# Fitting a nanobody to a DUF1579 protein

A phenylalanine on a helix, with a histidine and several aspartates for neighbours, was the landmark of this site. The target was a DUF1579 domain-containing protein from Kordiimonadales, and the surface facing the binder ran from that helical stretch across to adjoining strands and loops. The binder was a nanobody of 112 residues.

Target sequence: MRTICLAPAIALFALSAPATAQSAYSCADTPGFHDFDFWLGNWSVTDRATGKHAGENRIEAIEAHCALVETWAGNGGSTGMSLNLYNPVTARWRQVWVSAGGYSIDIEGRLKDGAMVLEGSIFYYGQPAAIPFRGTWSAEADGSVRQYFQQYDAKTSTWNDWFDGRYERVKAVPQP

Starting nanobody: EVQLVESGGGLVQAGGSLRLSCVASGIRVEYAMLAWYRQPPGNERDWVATIYHSRIRYADSVKGRFTVSRDNAKNTLYLQMNSLEPEDTATYYCWDIINDIWGQGTLVTVSS

The predicted pose of the binder on its target:
Amino acid sequence: MRTICLAPAIALFALSAPATAQSAYSCADTPGFHDFDFWLGNWSVTDRATGKHAGENRIEAIEAHCALVETWAGNGGSTGMSLNLYNPVTARWRQVWVSAGGYSIDIEGRLKDGAMVLEGSIFYYGQPAAIPFRGTWSAEADGSVRQYFQQYDAKTSTWNDWFDGRYERVKAVPQP
Amino acid sequence: EVQLVESGGGLVQAGGSLRLSCVASGIRVEYAMLAWYRQPPGNERDWVATIYHSRIRYADSVKGRFTVSRDNAKNTLYLQMNSLEPEDTATYYCWDIINDIWGQGTLVTVSS
Repeated sequence: MRTICLAPAIALFALSAPATAQSAYSCADTPGFHDFDFWLGNWSVTDRATGKHAGENRIEAIEAHCALVETWAGNGGSTGMSLNLYNPVTARWRQVWVSAGGYSIDIEGRLKDGAMVLEGSIFYYGQPAAIPFRGTWSAEADGSVRQYFQQYDAKTSTWNDWFDGRYERVKAVPQP
Repeated sequence: EVQLVESGGGLVQAGGSLRLSCVASGIRVEYAMLAWYRQPPGNERDWVATIYHSRIRYADSVKGRFTVSRDNAKNTLYLQMNSLEPEDTATYYCWDIINDIWGQGTLVTVSS
């Protein structure tokens, strides 16, 4: 009595990109991808509420200017990273922030009057609900940046300050 | 490698006009955050104007007299200076704020 078990073969189908996508797309040559360029660089960040140094931040363009990555190192040992991307199909920016502190932020919006204005949610791990969250990055004429984050408090129906930072560029020594 | 080269400085009579140029390479002026600064003799650099995308901001001392513009095809930033005063005498610099690159400057002297 011989039982032959046929194992099902799972065929992997590689999906090819459509032939109409053969021309090179250039994020660097598309204006919307430059909306957040004022945030590029190496930064010393001061908490505006306390006047104390908060940490260091590095923002880099990646994927040939298709996105920005943030790497944060706080003075108290807090850390985090974000991915920031422009979607040219929707004309909107999105940030996803993650932290070893056990929370994430997912916010979306656009550049308005020299400020990046994003809104969405903060998620504290171990809490049952998303909390409304909003942020603004404002480019100053001297190249400094203000990052102003607020969190909604449903008990008081108010927006409370979450972080209010002043970014100052870490300067390179000028070459004569 | 980013380079900025200013030109168009010189001697001009009070009430006159002058246009400065800043030719860029290694960046696109269309997307850059660019500023004009000036350094009067024996003094620190003073902010004049900043351009980023469609927004241009001016120091109060130059509003209405100075105008910033770009020619994207020539990759050049301009500063049009009208109604010049002796107090406008300075070395004028362009600055790529994002990359922290300065040009070498161009001297403007306004005589009374």

Every structure and outcome here was computed, not measured. Numbering runs sequentially along each chain and follows no antibody scheme. Each candidate was made from the best design so far, called the template, and compared with it.

At the start, the binder's Tyr52, in CDR2, lay against that phenylalanine, the target's Phe38. Tyr31 of CDR1 rested on the target's Pro31 and His34, while the binder's Trp47, Thr50 and Arg57 gathered around the target's Ala141.

## Thr50 to Phe and Arg55 to Asn

Both replacements fell in CDR2. Thr50 had sat against the target's Ala141 and hydrogen-bonded to its backbone, and Arg55 had bonded to the backbone of the target's Asp113. In this candidate, the binder's predicted hold on the target was weaker, and the template stayed.

No reliable pose emerged. A phenyl ring cannot supply threonine's hydroxyl and needs much more room, while asparagine lacks arginine's reach and charge, so either replacement could have been responsible.

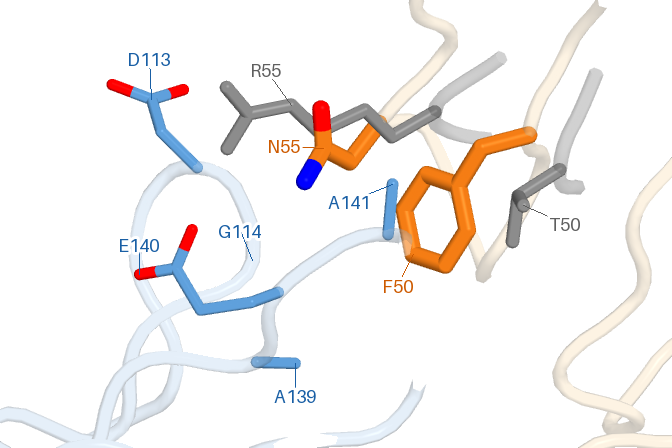
Thr50 to Phe and Arg55 to Asn, with old side chains in gray, new ones in orange and target residues, including Asp113 and Ala141, in blue. Throughout, dashed lines are the polar contacts of just the one model drawn; the text follows the consensus of the predictions, so the two can differ.

## Ile98 to Phe and Asp100 to Val

In CDR3, Ile98 had leaned on the target's Asp37, and Asp100 had only grazed the target's Lys171. Judged against the template, this candidate's modelled hold was far looser, and it was dropped.

The binder could not be placed with confidence. The ring may have been too bulky, or losing an acid near a lysine may have mattered, but the two effects could not be separated.

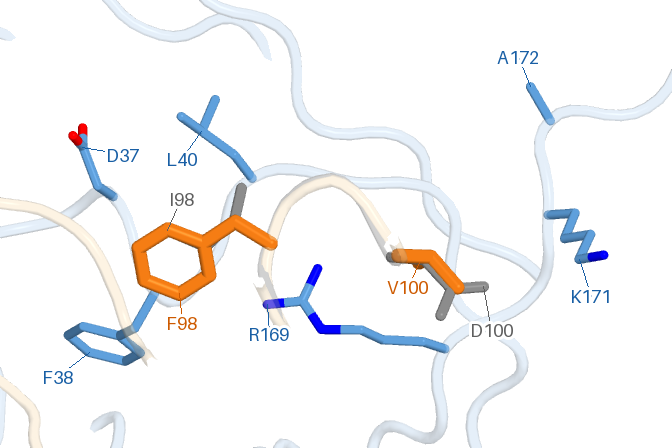
Ile98 to Phe and Asp100 to Val, with the target's Asp37, Phe38, Leu40 and Lys171.

## Met33 to Trp and Asp100 to Thr

Met33, in CDR1, had lain against the target's Gly143, and the binder's Asp100 had its marginal contact with the target's Lys171. Together the replacements were expected to weaken the complex greatly, so neither was kept.

There was again no trustworthy pose to inspect. Contact with glycine means a close approach to the main chain, where a rigid indole might fit less readily than a flexible methionine. Asp100 was also lost in both this candidate and the previous one, so it remained a suspect.

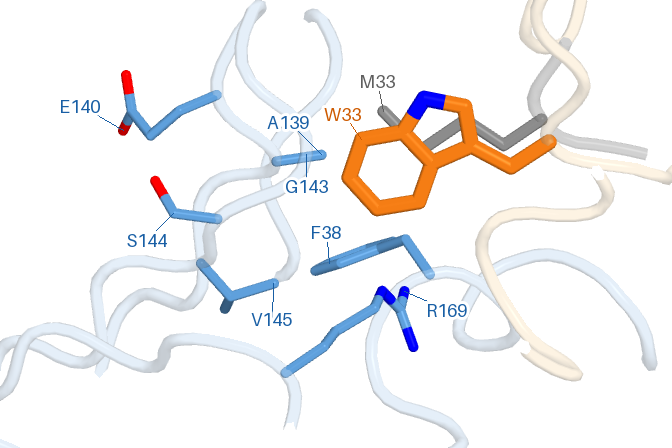
Met33 to Trp, with the target's Phe38, Ala139, Gly143 and Val145.

## Arg55 to Lys and Arg57 to Gln

These CDR2 arginines had both bonded to the target's main chain, Arg55 at Asp113 and Arg57 at Ala139. Arg57 had also lain along the target's Glu140 and Ala141. The computed verdict on the pair was favorable, and the candidate became the template.

Lys55 only brushed the target's Asp113, Gly114 and Ala139, and Gln57 kept the contact with Ala141. Both hydrogen bonds were gone, so the contacts did not explain the gain. Perhaps smaller side chains were easier to accommodate beside these loops.

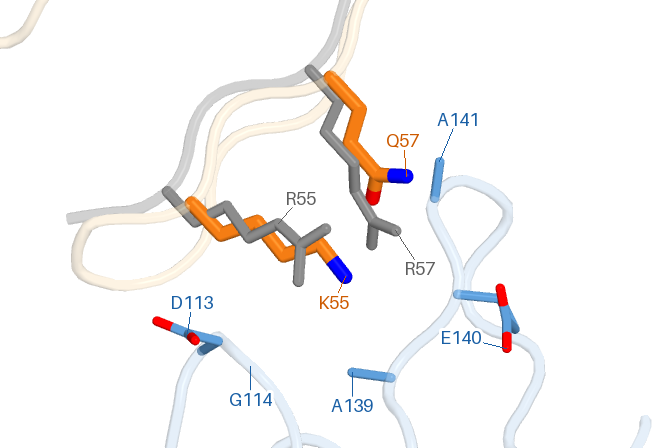
Arg55 to Lys and Arg57 to Gln, with the target's Asp113, Gly114, Ala139, Glu140 and Ala141.

## Tyr52 to Phe and Ile98 to Val

In the new template, the binder's Tyr52 touched the target's Phe38 and hydrogen-bonded to the backbone of His34, Asp35 and Phe38. The binder's Ile98 met the target's Asp37, Phe38 and Leu40. Applied together, the replacements yielded a much tighter predicted binder, and both were carried forward.

Phe52 now nestled among the target's Phe38, Leu111, Gly114 and Ala139, while Val98 retained only Leu40. Elsewhere, the binder's Tyr31 gained a bond to the backbone of the target's Ala28, and Met33 reached the target's Ala139. Removing the hydroxyl plausibly let the ring settle into a largely nonpolar patch, although the shorter side chain at 98 may also have helped the binder sit differently.

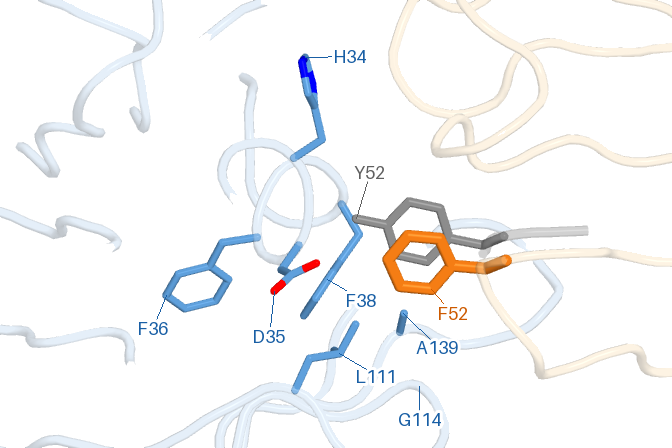
Tyr52 to Phe, with the target's His34, Asp35, Phe38, Leu111, Gly114 and Ala139.

## Lys55 to Asn and Trp95 to Asn

The binder's Lys55 had made glancing contact with the target's Asp113 and Gly114, as had Trp95, at the base of CDR3, with the target's Asp142. With asparagine at both positions, the predicted hold was far weaker, and the template stood.

No dependable pose was found, and such light contacts hardly accounted for the loss. The tryptophan may have supported the nanobody's own structure, or the lysine's charge may have mattered.

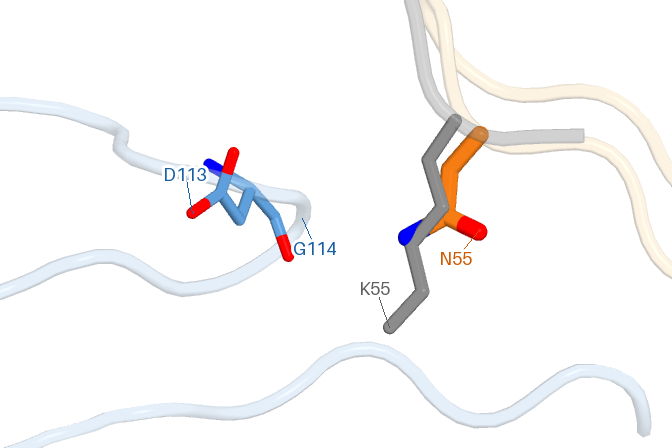
Lys55 to Asn, with the target's Asp113 and Gly114.

## His53 to Arg

His53, in CDR2, had hydrogen-bonded to the target's Asp35 and rested on Leu111. Set against the template, the candidate's modelled hold was firmer, and it became the new template.

Arg53 kept the Leu111 contact, formed a salt bridge with Asp35 and bonded to the backbone of the target's Pro31. The binder's Lys55 also settled against the target's Asp113. Arginine probably suited this spot because its aliphatic stem could lie on the leucine while its charged tip reached the acid. As a lone replacement, it could be credited with the gain.

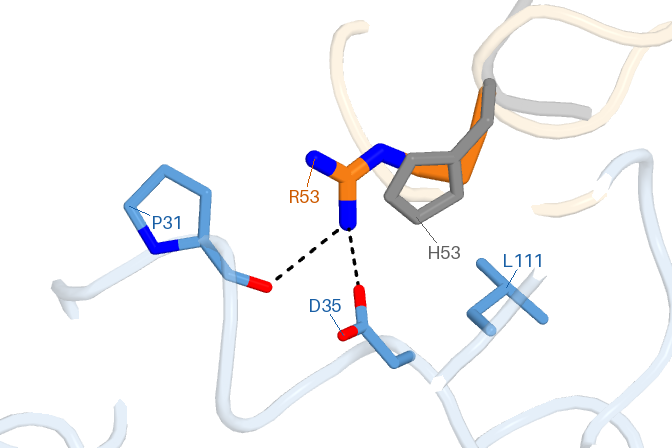
His53 to Arg, with the target's Pro31, Asp35 and Leu111.

## Lys55 to His

The binder's Lys55 now lay against the target's loop at Asp113 and Gly114. The predicted affinity with histidine trailed that of the template, so lysine stayed.

His55 touched the same residues, but the binder's Phe52 lost its contact with the target's Gly114. Histidine is shorter and mostly uncharged at neutral pH, so it probably complemented the aspartate less well.

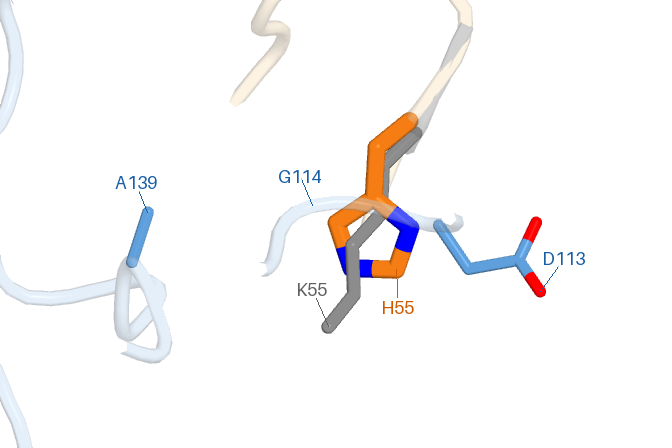
Lys55 to His, with the target's Asp113, Gly114 and Ala139.

## Glu30 to Met and Ile97 to Leu

Glu30, in CDR1, had rested on the target's Pro31. Ile97, in CDR3, had only skimmed the target's Ala141, Gly143 and Arg169. The pair was expected to weaken the complex and was set aside.

Met30 still met Pro31, and Leu97 pressed against Gly143 and made a backbone hydrogen bond to Arg169. However, the binder's Phe52 again parted from the target's Gly114. Closer contact at CDR3 may have come at the expense of CDR2, though removing the charge at 30 could also have contributed.

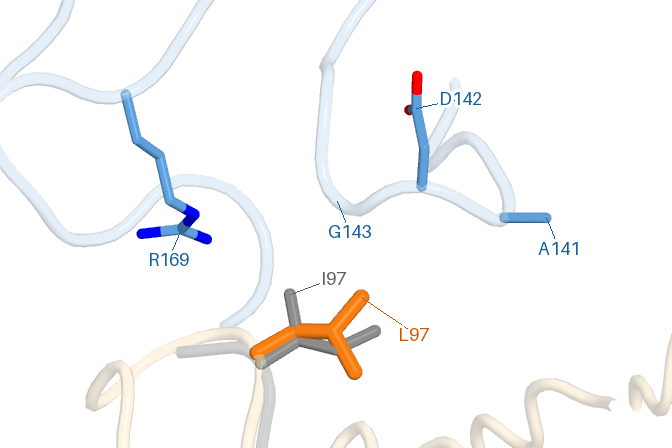
Ile97 to Leu, with the target's Ala141, Asp142, Gly143 and Arg169.

## Ser54 to Glu

Ser54, in CDR2, had made no lasting contact with the target. By computation the replacement was about neutral, and the template kept its serine.

Glu54 found no steady partner either. The position probably faced solvent, which would explain why a longer, charged side chain made so little difference.

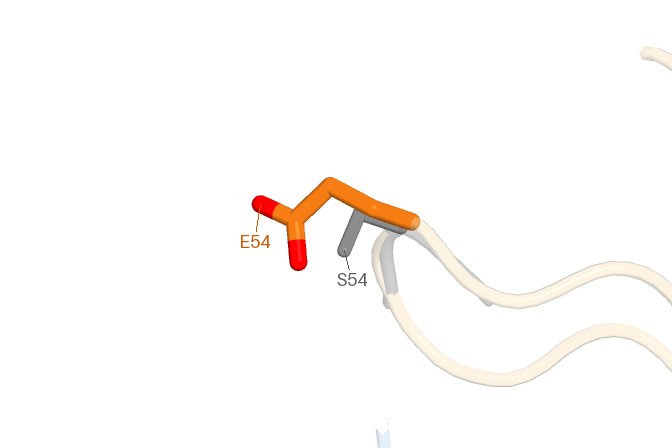
Ser54 to Glu, with no target residue near enough to be drawn.

## Thr50 to Tyr

The binder's Thr50 still touched the target's Ala141 and bonded to its backbone. Tyrosine in its place yielded a far looser predicted binder and was not retained.

The candidate had no well-defined pose. Here the loss belonged to position 50 alone, and it agreed with the earlier candidate carrying Phe50. The likely reading was that a small polar side chain fitted against this loop, whereas an aromatic ring, even one bearing a hydroxyl, crowded it.

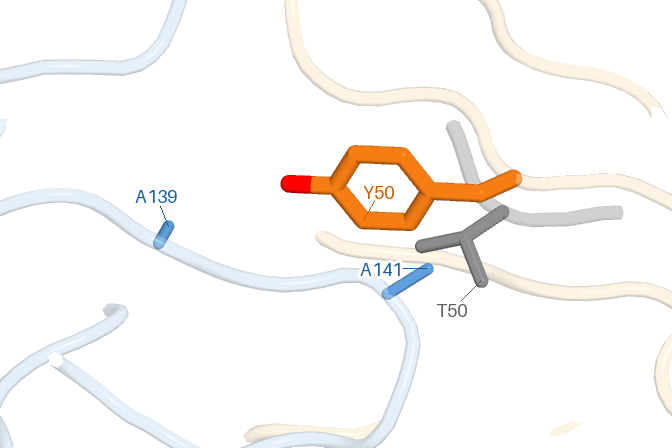
Thr50 to Tyr, with the target's Ala139 and Ala141.

## Lys55 to Leu

In the template, Lys55 contacted both Asp113 and Gly114 of the target. The affinity computed with leucine fell far below the template's, and lysine was kept.

Leu55 held on to Gly114 but lost Asp113. A branched hydrocarbon offers nothing to a carboxylate. Taken with the histidine and asparagine candidates, this suggested a preference for a long, positively charged side chain, which the original arginine had also provided.

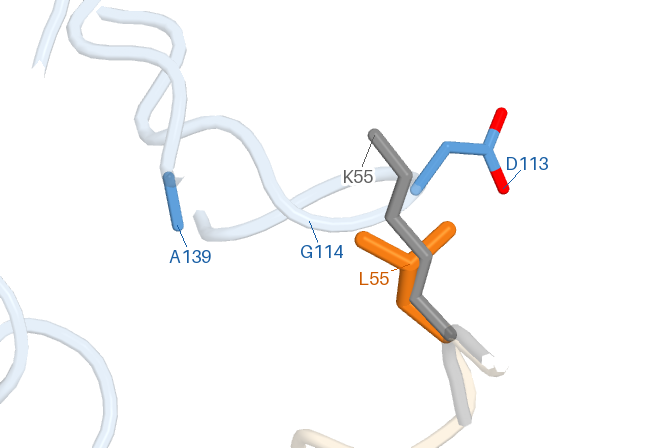
Lys55 to Leu, with the target's Asp113, Gly114 and Ala139.

## Ile97 to Phe

The binder's Ile97 had lain just within reach of the target's Ala141, Gly143 and Arg169. With phenylalanine there, the predicted hold was much weaker, and the template was unchanged.

Phe97 engaged the target's Phe38, Ala139, Gly143 and Val145, with a backbone hydrogen bond to Arg169, and the pose shifted. The binder's Met33 and Arg53 gained packing against the target's Phe38 and Pro31, respectively. The binder's Tyr37 bonded to the backbone of the target's Ala141, while Thr50 lost both its bond and its packing there. The ring apparently made room for itself by displacing the binder, and the new contacts did not repay the cost.

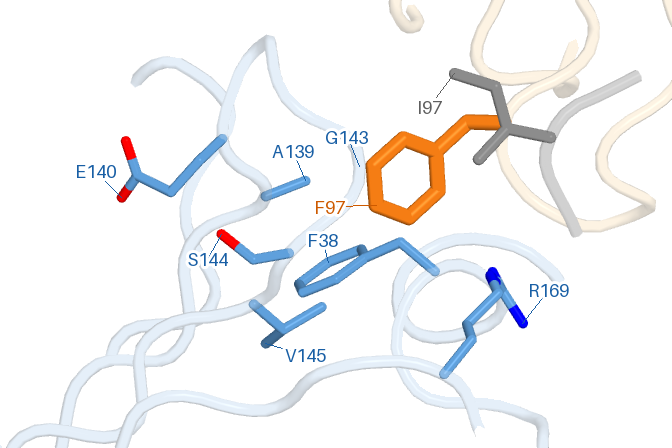
Ile97 to Phe, with the target's Phe38, Ala139, Gly143, Val145 and Arg169.

## Phe52 to Asn

The binder's Phe52 had been seated against the target's Phe38, Leu111 and Gly114. Compared with the template, the candidate's modelled hold was far looser, so phenylalanine remained.

Its placement was too uncertain for contacts to be read. A small amide would presumably leave the nonpolar patch poorly covered, and this single replacement pointed to the ring as a main anchor.

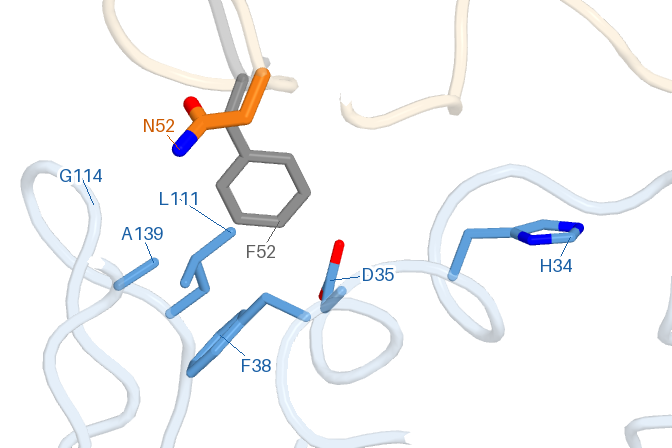
Phe52 to Asn, with the target's His34, Phe38, Leu111 and Gly114.

## Tyr31 to Glu and Phe52 to Leu

The binder's Tyr31 had covered the target's Pro31 and His34 and bonded to the backbone of Ala28, while Phe52 had occupied the target's Phe38, Leu111 and Gly114 patch. The expected affinity of this candidate lagged far behind the template's, and it was discarded.

No convincing pose resulted. Leucine is hydrophobic but lacks a ring's broad face, and glutamate would put a negative charge near an already acidic stretch of the target. Either could have done the damage.

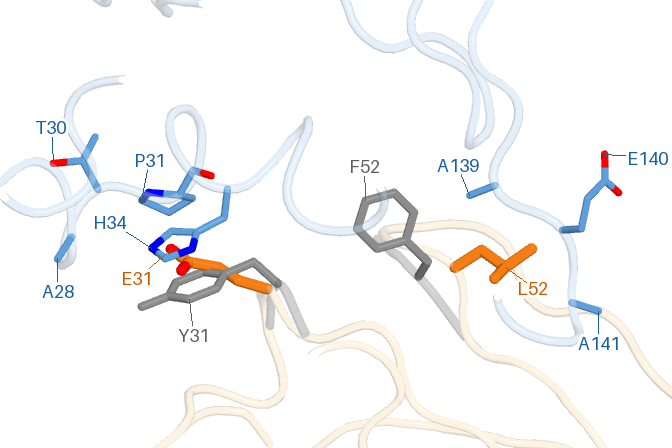
Tyr31 to Glu and Phe52 to Leu, laid onto the template's pose, with the target's Ala28, Pro31, His34 and Ala139.

## The resulting design

The best design was the template established by His53 to Arg, which also carried Tyr52 to Phe, Arg55 to Lys, Arg57 to Gln and Ile98 to Val. It was predicted to bind far better than the starting nanobody, and its interface was modelled with confidence.

Final nanobody: EVQLVESGGGLVQAGGSLRLSCVASGIRVEYAMLAWYRQPPGNERDWVATIFRSKIQYADSVKGRFTVSRDNAKNTLYLQMNSLEPEDTATYYCWDIVNDIWGQGTLVTVSS

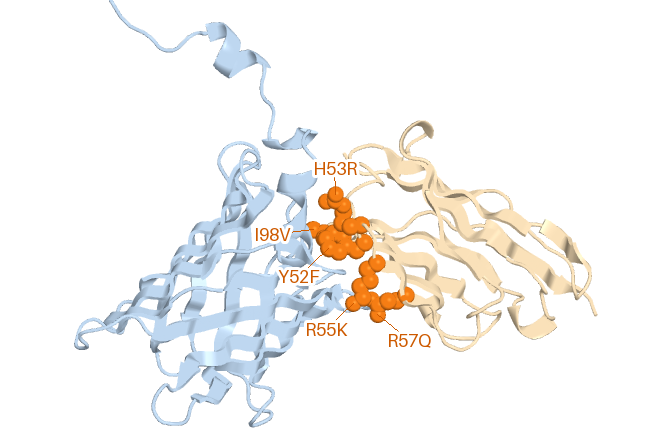
The whole final complex, with the target in pale blue, the binder in pale orange and the side chains that differ from the start as orange spheres.

## What this target wants from a binder

The predictions favored an interface built around CDR2. Its core was phenylalanine at binder position 52, against the target's Phe38, Leu111 and Gly114. Beside it they favored long, positive side chains: arginine at 53 for the target's Asp35, and lysine at 55 for the target's Asp113. At the target's Ala141 they favored a small hydrogen-bonding threonine at 50, accompanied by the binder's Trp47 and Gln57.

Around that core, the binder's Tyr31 covered the target's Pro31 and His34, Met33 met the target's Ala139, and Val98 met the target's Leu40. These binder positions, like 57, were only changed in pairs, so their individual preferences were less certain. Position 54 tolerated glutamate without benefit.

The predictions argued against aromatic bulk at binder positions 50 and 97, a small polar residue at 52, and uncharged residues at 55. More tentatively, they disfavored large rings at 33 and 98 and the loss of the binder's Trp95 or Asp100. Added contacts alone did not ensure a gain, and the favored design kept Phe52 seated on its patch and Thr50 against the target's loop.